Designing an antibody Fv against elongation factor 1-beta

The target is elongation factor 1-beta from Archaeoglobus fulgidus: MGSVMMKIRVMPSDVDVDLNEVLEKIKNIQMEGVEIRDSAIQPIAFGLKAIVLMAVMPDMEGIGDRYIEEIGKIEGVESVEIEDMELL

Our starting antibody is: VH: QVQLVQSGAEVKKPGSSVKVSCKASGGTKAIYVDSWVRQAPGQGLEYLGWIFDVGLTTKYNEKFKGRVTITADKSTSTAYMELSSLRSEDTAVYYCARKVLYSPDGDPNPDYWGQGTMVTVSS VL: DVVMTQSPLSLPVTLGQPASISCRSSQSLVDDNGENFLYWFQQRPGQSPRRLIYKASNRDSGVPDRFSGSGSGTDFTLKISRVEAEDVGVYYCMQTLDYTLTFGQGTKLEIK

A model of the two together, with the target as the first chain:
């Protein structure tokens, strides 16, 4: 059973969203086998910033989609995009 | 490659409103901000506001005190800027511009501009 | 609001000679990662603005290499190494560090 590394971009709904709080909520998501290897808050423009995550999880059908969905439920999160995906 | 096409020139009386459209065509999936900028004759560029593609959040230049409203219709790929309570000082060319914040294709941060819409406010 | 101040406002230049335009911001435009949220635009007569430089020093695609941007923090410069006739127009700096956008007053470049 292999692993997948996903690069995930999380965009807030507004410039006023506290992305540090959002990141802490992301880190608290309890999903078996999912591990955040790296995270950063990246300024973009117009006062907008994004969270960029490097997450590793089992290469299992549906686990990535569920993780993306859980992140999307966090207050202040407007979009969650997979930027890259790599089998390990 | 995105092309922004704006609605045609308008002549308006003071106290009325104008609504300028900006239709985007030819693009790939992207996350972007559409902004509105105006230029009075012989003058510099002045920011009005922007709308964020995701969630349609808007921000406005405080100078206009709620006279400007920016909206978007994703089904037609069209953004709108409405300026109310028009004054002669609002005579200007109005531009829409799109700044791409993220594209899955990894292209440089492209910046697109509409052709401009002349709005003349006169009695 | 971040105030952007350009100098000079009028810039007559002889063909083939260099030109330099200064932009100063009332607040630092550099973020924690060292990126400067400063942009340069060119507006030729009768045309829409065109971005030349993004994030202080990066030339847009299709912009001739005679254009260069430099500076950091609050002081920025756009240079044209050899002015050509097609460079006539007004040049603007702009910041996007926060949710408000502000432009410099513009610098009108003319051939004398």
């Amino acid at each position: 059973m292999g692993s997948v590394m996903m690069k995930i971009r999380v965009m807030p709904s507004d410039v006023d969203v506290d992305l540090n709080e959002v990141l802490e909520k992301i880190k608290n998501i309890q999903m078996e086998g999912v591990e955040i290897r790296d995270s950063a808050i990246q300024p973009i423009a117009f006062g907008l910033k994004a969270i960029v995550l490097m997450a590793v999880m089992p290469d299992m059908e549906g686990i990535g989609d569920r993780y993306i969905e859980e992140i999307g439920k966090i207050e202040g999160v407007e979009s969650v995009e997979i930027e890259d995906m790599e089998l390990l | 490659q995105v092309q922004l096409v704006q609605s045609g020139a308008e002549v308006k009386k003071p106290g009325s409103s104008v609504k300028v459209s900006c239709k985007a065509s030819g693009g790939t999936k992207a996350i972007y901000v559409d902004s509105w900028v105006r230029q009075a004759p012989g003058q510099g560029l002045e920011y009005l506001g922007w709308i964020f593609d995701v969630g349609l959040t808007t921000k406005y230049n405080e100078k206009f005190k709620g006279r400007v409203t920016i909206t978007a219709d994703k089904s037609t790929s069209t953004a709108y800027m409405e300026l109310s309570s028009l004054r002669s000082e609002d005579t200007a060319v109005y531009y829409c511009a799109r700044k791409v914040l993220y594209s899955p294709d990894g292209d440089p941060n492209p910046d697109y501009w509409g052709q401009g819409t002349m709005v003349t406010v006169s009695s | 609001d971040v105030v952007m101040t350009q100098s000079p406002l009028s810039l007559p230049v002889t063909l083939g000679q260099p030109a330099s335009i200064s932009c100063r911001s009332s607040q630092s435009l550099v973020d924690d990662n060292g990126e400067n949220f400063l942009y340069w635009f060119q507006q030729r007569p009768g045309q829409s603005p065109r971005r030349l430089i993004y994030k202080a020093s990066n030339r847009d695609s299709g912009v001739p290499d005679r254009f260069s941007g430099s500076g950091s923090g609050t002081d920025f410069t756009l240079k044209i190494s050899r002015v050509e006739a097609e460079d006539v127009g007004v040049y603007y700096c702009m910041q996007t560090l926060d949710y408000t956008l502000t432009f410099g007053q513009g610098t009108k470049l003319e051939i004398k």

H: and L: mark the antibody's heavy and light chains, target residues have no prefix, and numbering runs sequentially along each chain. The site spans three stretches of strand and loop: M11 to D16, Q42 to L48, and the region around E78 and E81. It offers hydrophobic side chains, such as V15, F46 and L48, alongside acidic ones. Every structure and outcome we discuss is computed, not measured.

1. We begin with H:G55→K + H:K99→R, and predicted binding is about the same. The new lysine lies against S13 and D14, but glycine's backbone hydrogen bond to E78 goes. The arginine keeps F46 and lets go of A45. The starting design remains the current lead.

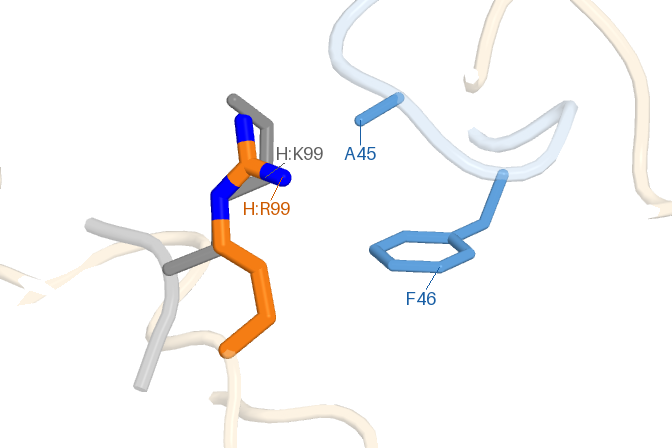
H:K99→R beside A45 and F46, with the old side chain gray, the new one orange and target residues blue. Dashes in these pictures mark polar contacts in a single prediction; the description keeps to bonds found in a majority of the models.

2. H:I31→Y + L:F37→M also leaves the prediction level. The isoleucine grazes M11, S79 and E81, and the phenylalanine covers P43, I44 and A45. Neither replacement can be placed reliably, so we have no structural explanation.

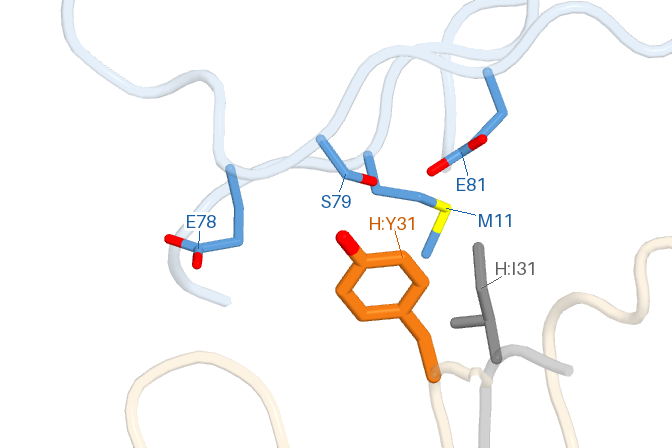
H:I31→Y with M11, E78, S79 and E81.

3. H:F52→Y + H:G55→K + L:Y99→W comes out even. Phenylalanine meets only L48, whereas tyrosine adds D14, V15 and a hydrogen bond to the P12 backbone. However, backbone bonds from H:G55 to E78 and from L:Y99 to F46 disappear, so gains and losses may cancel.

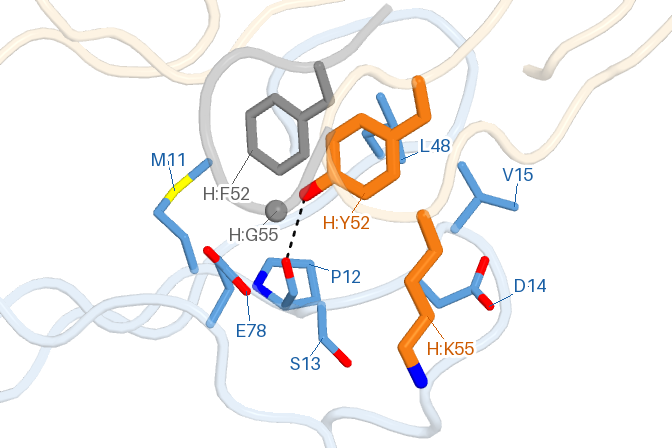
H:F52→Y + H:G55→K with M11 through V15, L48 and E78.

4. With H:F52→Y + L:Y99→E, predicted binding is stronger. The tyrosine again bonds to the P12 backbone, while touching S13 and L48. The glutamate gives up a backbone bond to F46 and sits near D16, another negative charge. That makes the added hydroxyl the likelier benefit, though this round does not isolate it. We carry both replacements forward.

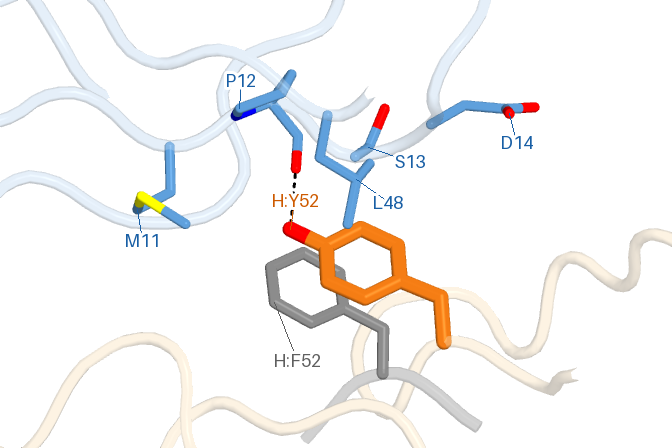
H:F52→Y with M11 through D14 and L48.

5. H:V33→L + L:K55→F + L:L97→W comes out behind in the prediction. Leucine meets F46 as valine does, and the phenylalanine only skims P43 and I44. The tryptophan loses the backbone bond between L:L97 and G47, while H:K99 and H:L101 slip off F46. A loosened hold on this loop may be the cost, and we keep the current lead.

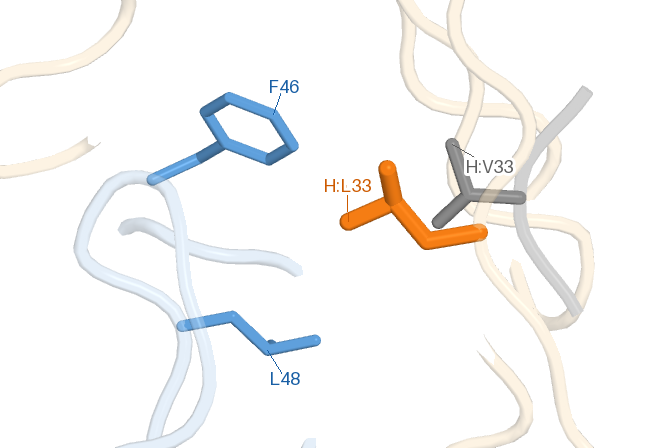
H:V33→L beside F46 and L48.

6. With H:K99→R + L:T96→D, the modelled interface improves. The aspartate retains threonine's backbone bond to F46, adds one to G47 and rests against A45, which the arginine leaves. Main-chain pairing suits a glycine such as G47, which has no side chain to grip. Since the arginine brings no evident gain in round 1, we may suspect the aspartate, but both join the current lead.

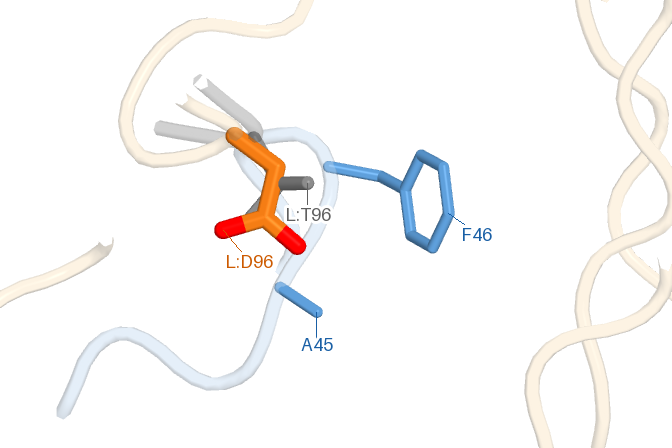
L:T96→D beside A45 and F46.

7. H:V54→P + H:G55→K + L:L101→P is predicted to bind more tightly. H:P54 keeps valine's contact with E78 and adds S13, while the lysine lies along S13 and D14. L:P101 stays on F46, now joined by the framework residue H:Y47. Proline restricts the backbone, so it may steady a loop in a suitable shape. All three replacements go forward.

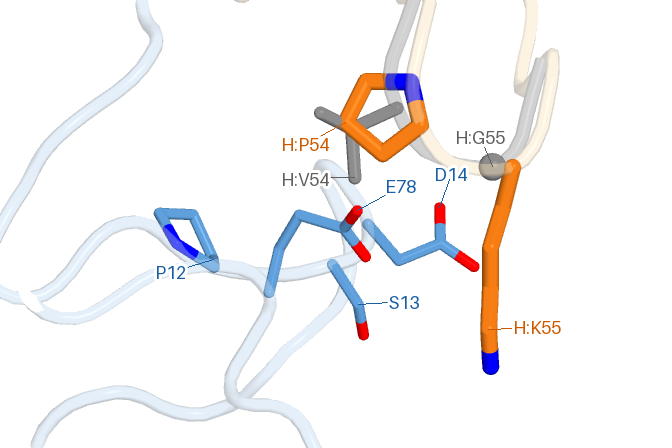
H:V54→P + H:G55→K with P12, S13, D14 and E78.

8. H:R99→W + L:D31→A + L:L97→F + L:D98→T makes little difference to predicted binding. Tryptophan still meets F46, and alanine and phenylalanine still meet P43. Threonine gains a backbone bond to G47, perhaps offset by lost heavy-chain contacts with S13, V15 and L48. The current lead stands.

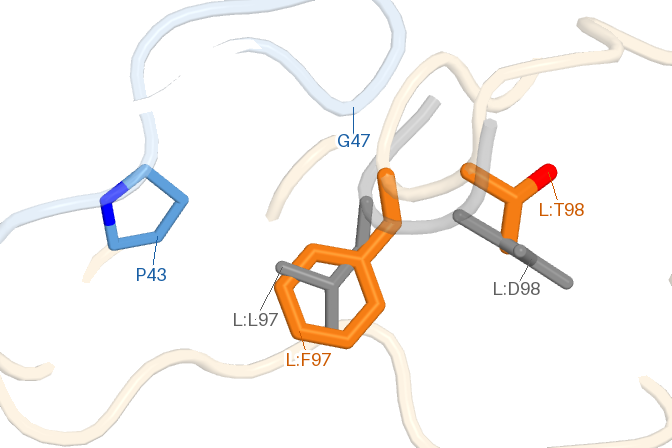
L:L97→F + L:D98→T beside P43 and G47.

9. For H:R99→I + H:Y102→K, predicted binding is weaker. Lysine replaces tyrosine's hydrogen bond to E81 with a salt bridge, and isoleucine keeps F46. But H:W50 loses L48, H:Y52 loses V15, and L:E99 approaches the like-charged D16. Those shifts may outweigh the new charge pair.

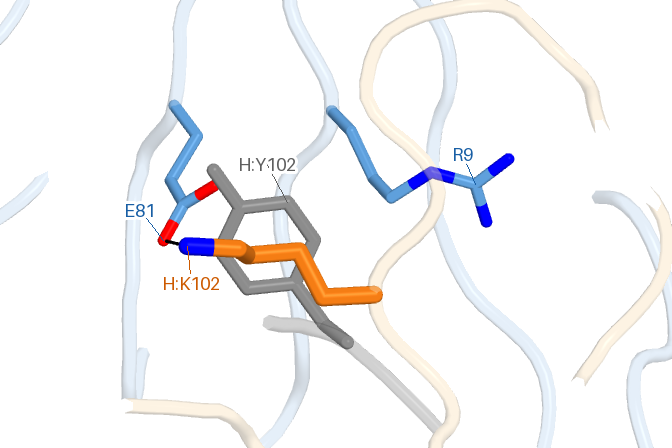
H:Y102→K beside R9 and E81.

10. H:R99→H + L:D96→L ties with the current lead. Histidine holds F46, and leucine preserves the packing on A45 and F46 and the backbone bond to F46, though not to G47. The aspartate's charge therefore seems dispensable, at least in this pairing.

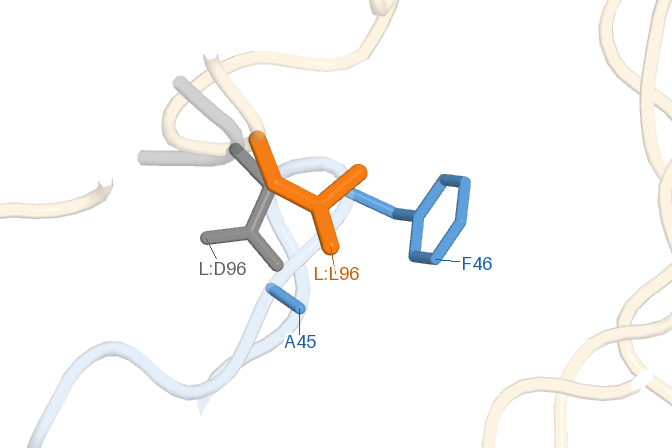
L:D96→L beside A45 and F46.

11. With H:V33→F + H:K55→Q + H:R99→I + L:N33→T, the modelled interface deteriorates. Glutamine and isoleucine keep the old contacts, phenylalanine adds L48, and threonine settles against Q42. Yet H:Y47 leaves F46 and H:W50 leaves L48. The larger ring may crowd its neighbours, although the isoleucine, shared with round 9, is also a suspect.

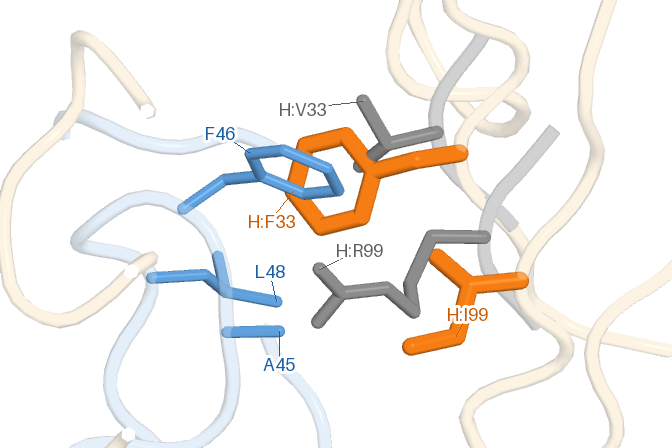
H:V33→F + H:R99→I with A45, F46 and L48.

12. H:S35→W + H:Y52→M leaves predicted binding essentially unchanged. Tryptophan leans on F46, which serine only brushes. Methionine keeps S13 and reaches E78, but forfeits tyrosine's bond to P12 and its contacts with D14, V15 and L48. New hydrogen bonds from H:K55 to V77 and E78 may help compensate.

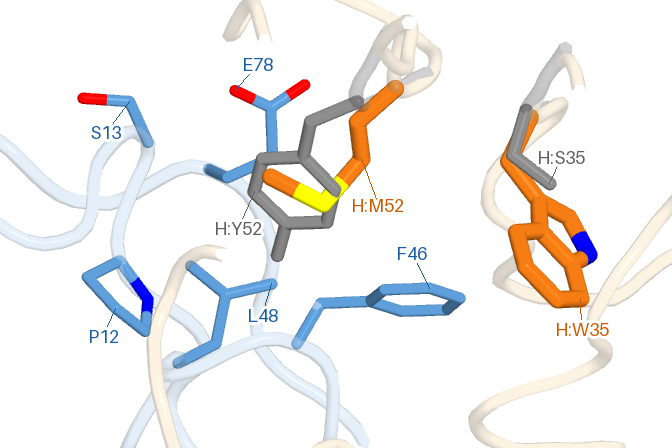
H:S35→W + H:Y52→M with P12, S13, F46, L48 and E78, the old binder overlaid on the new pose.

13. H:R99→H + H:Y102→W comes out level in the prediction. Histidine stays on F46, while tryptophan preserves the hydrogen bond to E81 and spreads onto M11 and S79. Meanwhile H:L101 loses M11, so the larger ring may mostly redistribute contact.

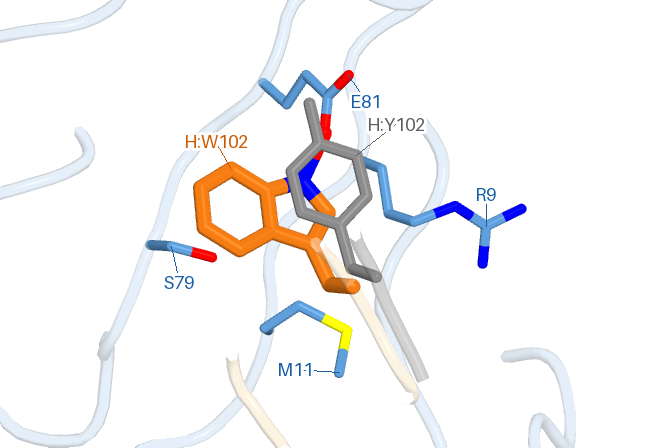
H:Y102→W with R9, M11, S79 and E81.

14. With H:K55→G + L:P101→L, the modelled interface holds steady. Glycine swaps packing on S13 and D14 for a backbone bond to S13, and leucine meets F46 as proline does. Notice that this undoes round 7 except for H:P54, suggesting that this proline supplies much of that gain. The current lead is unchanged.

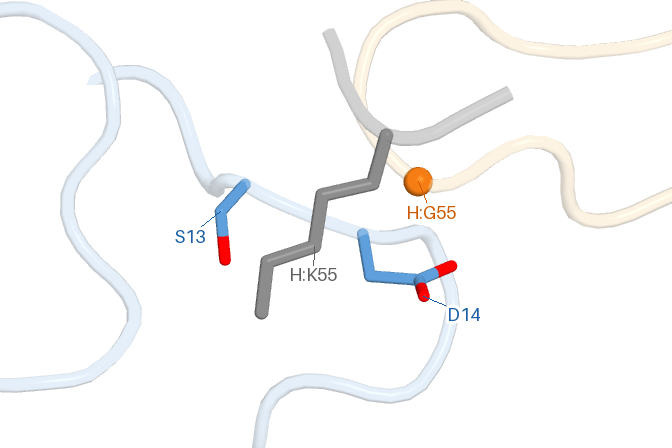
H:K55→G beside S13 and D14.

15. H:K55→G + L:D31→A + L:E99→A is predicted to bind about as well. Glycine again bonds to S13, L:A31 keeps P43, and L:A99 remains at the fringe of F46 and G47. Neither acidic side chain appears essential.

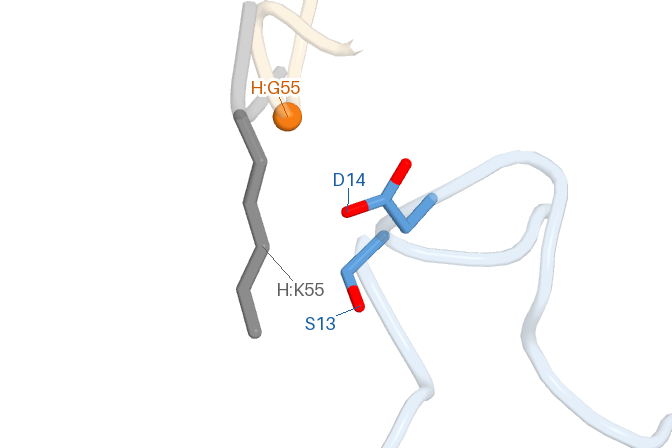
H:K55→G with S13 and D14.

16. H:R99→V + L:N33→Y + L:K55→V is predicted to bind more weakly. Tyrosine gains packing on A40 and Q42, while L:V55 loses lysine's faint contact with I44. H:V99 keeps F46, but H:W50 loses L48, and H:Y52 and H:T57 lose V15. Valine, like isoleucine, branches close to the backbone, a shape that may fit poorly at heavy position 99.

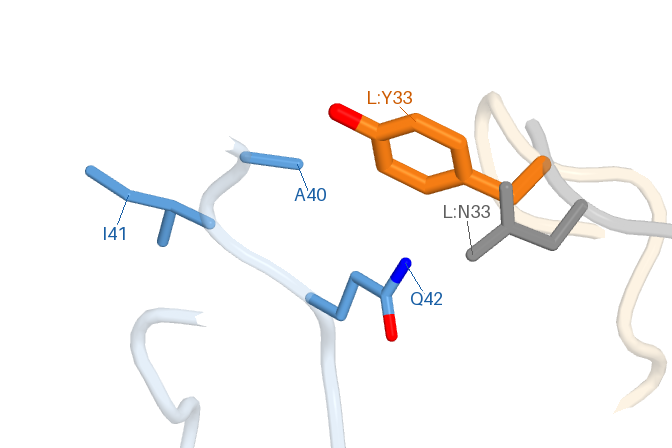
L:N33→Y with A40, I41 and Q42.

17. H:Y102→W + L:D31→A + L:L97→F neither gains nor loses ground. Tryptophan lies against R9, E81 and E83 but lacks the hydrogen bond to E81. Alanine keeps P43, while phenylalanine leaves it. These trades seem to balance, and the current lead is still the design from round 7.

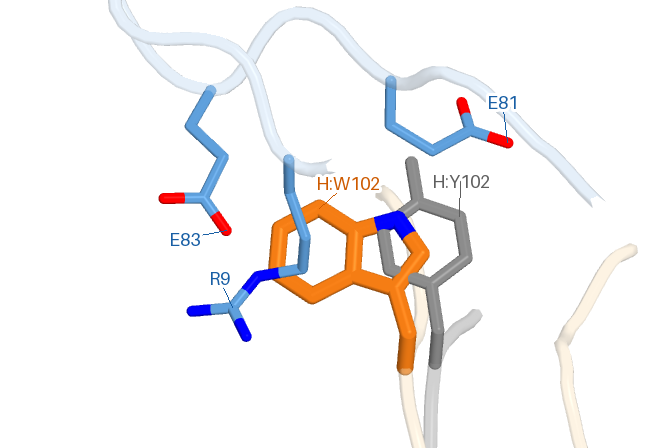
H:Y102→W with R9, E81 and E83.

18. H:R99→H + H:Y102→W + H:D107→L + L:D98→T comes out slightly ahead in the prediction. Histidine keeps F46, and tryptophan touches E81 without tyrosine's hydrogen bond. That pair is neutral in round 13, which points toward the other replacements. Threonine adds a backbone bond to G47, as it does without net gain in round 8. Heavy position 107 makes no lasting contact before or after, though shedding negative charge might suit this acidic target. We keep all four.

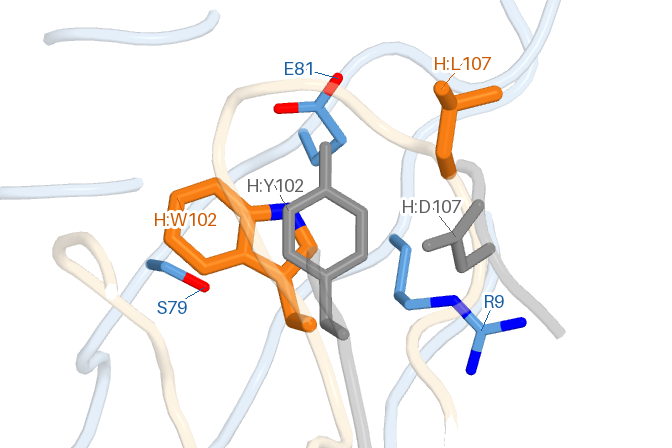
H:Y102→W + H:D107→L with R9, S79 and E81.

This gives us the best design overall, far ahead of the start in the prediction, with an interface modelled at moderate confidence: VH: QVQLVQSGAEVKKPGSSVKVSCKASGGTKAIYVDSWVRQAPGQGLEYLGWIYDPKLTTKYNEKFKGRVTITADKSTSTAYMELSSLRSEDTAVYYCARHVLWSPDGLPNPDYWGQGTMVTVSS VL: DVVMTQSPLSLPVTLGQPASISCRSSQSLVDDNGENFLYWFQQRPGQSPRRLIYKASNRDSGVPDRFSGSGSGTDFTLKISRVEAEDVGVYYCMQDLTETPTFGQGTKLEIK

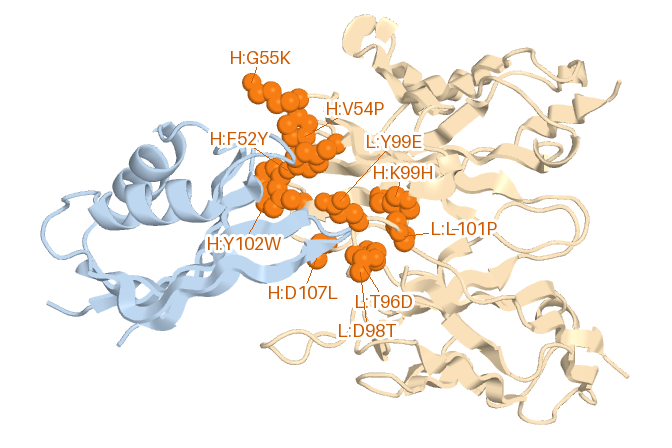
The whole final complex, with the target pale blue, the binder pale orange and side chains that differ from the start as orange spheres.

So what does this target want? The predictions favor enclosing F46 with H:V33, H:Y47, H:W50, H:H99 and L:P101, while L:D96 and L:T98 pair with the backbone of the F46–G47 loop and L:F37 covers P43 and I44. Along P12 to D16, they favor a hydrogen-bonding aromatic at H:Y52 and a rigid proline at H:P54, supported by the hydrogen bond from H:T57 to D14 and the salt bridge from H:K59 to D16. Opposite E81, either tyrosine or tryptophan serves at heavy position 102.

Heavy position 99 accepts lysine, arginine, histidine or tryptophan, but every design with isoleucine or valine there falls behind, as do both that enlarge H:V33. Because those replacements come bundled with others, these are cautions to test. Overall, the predictions favor preserving the fit around F46, L48 and V15 over adding contacts at the rim.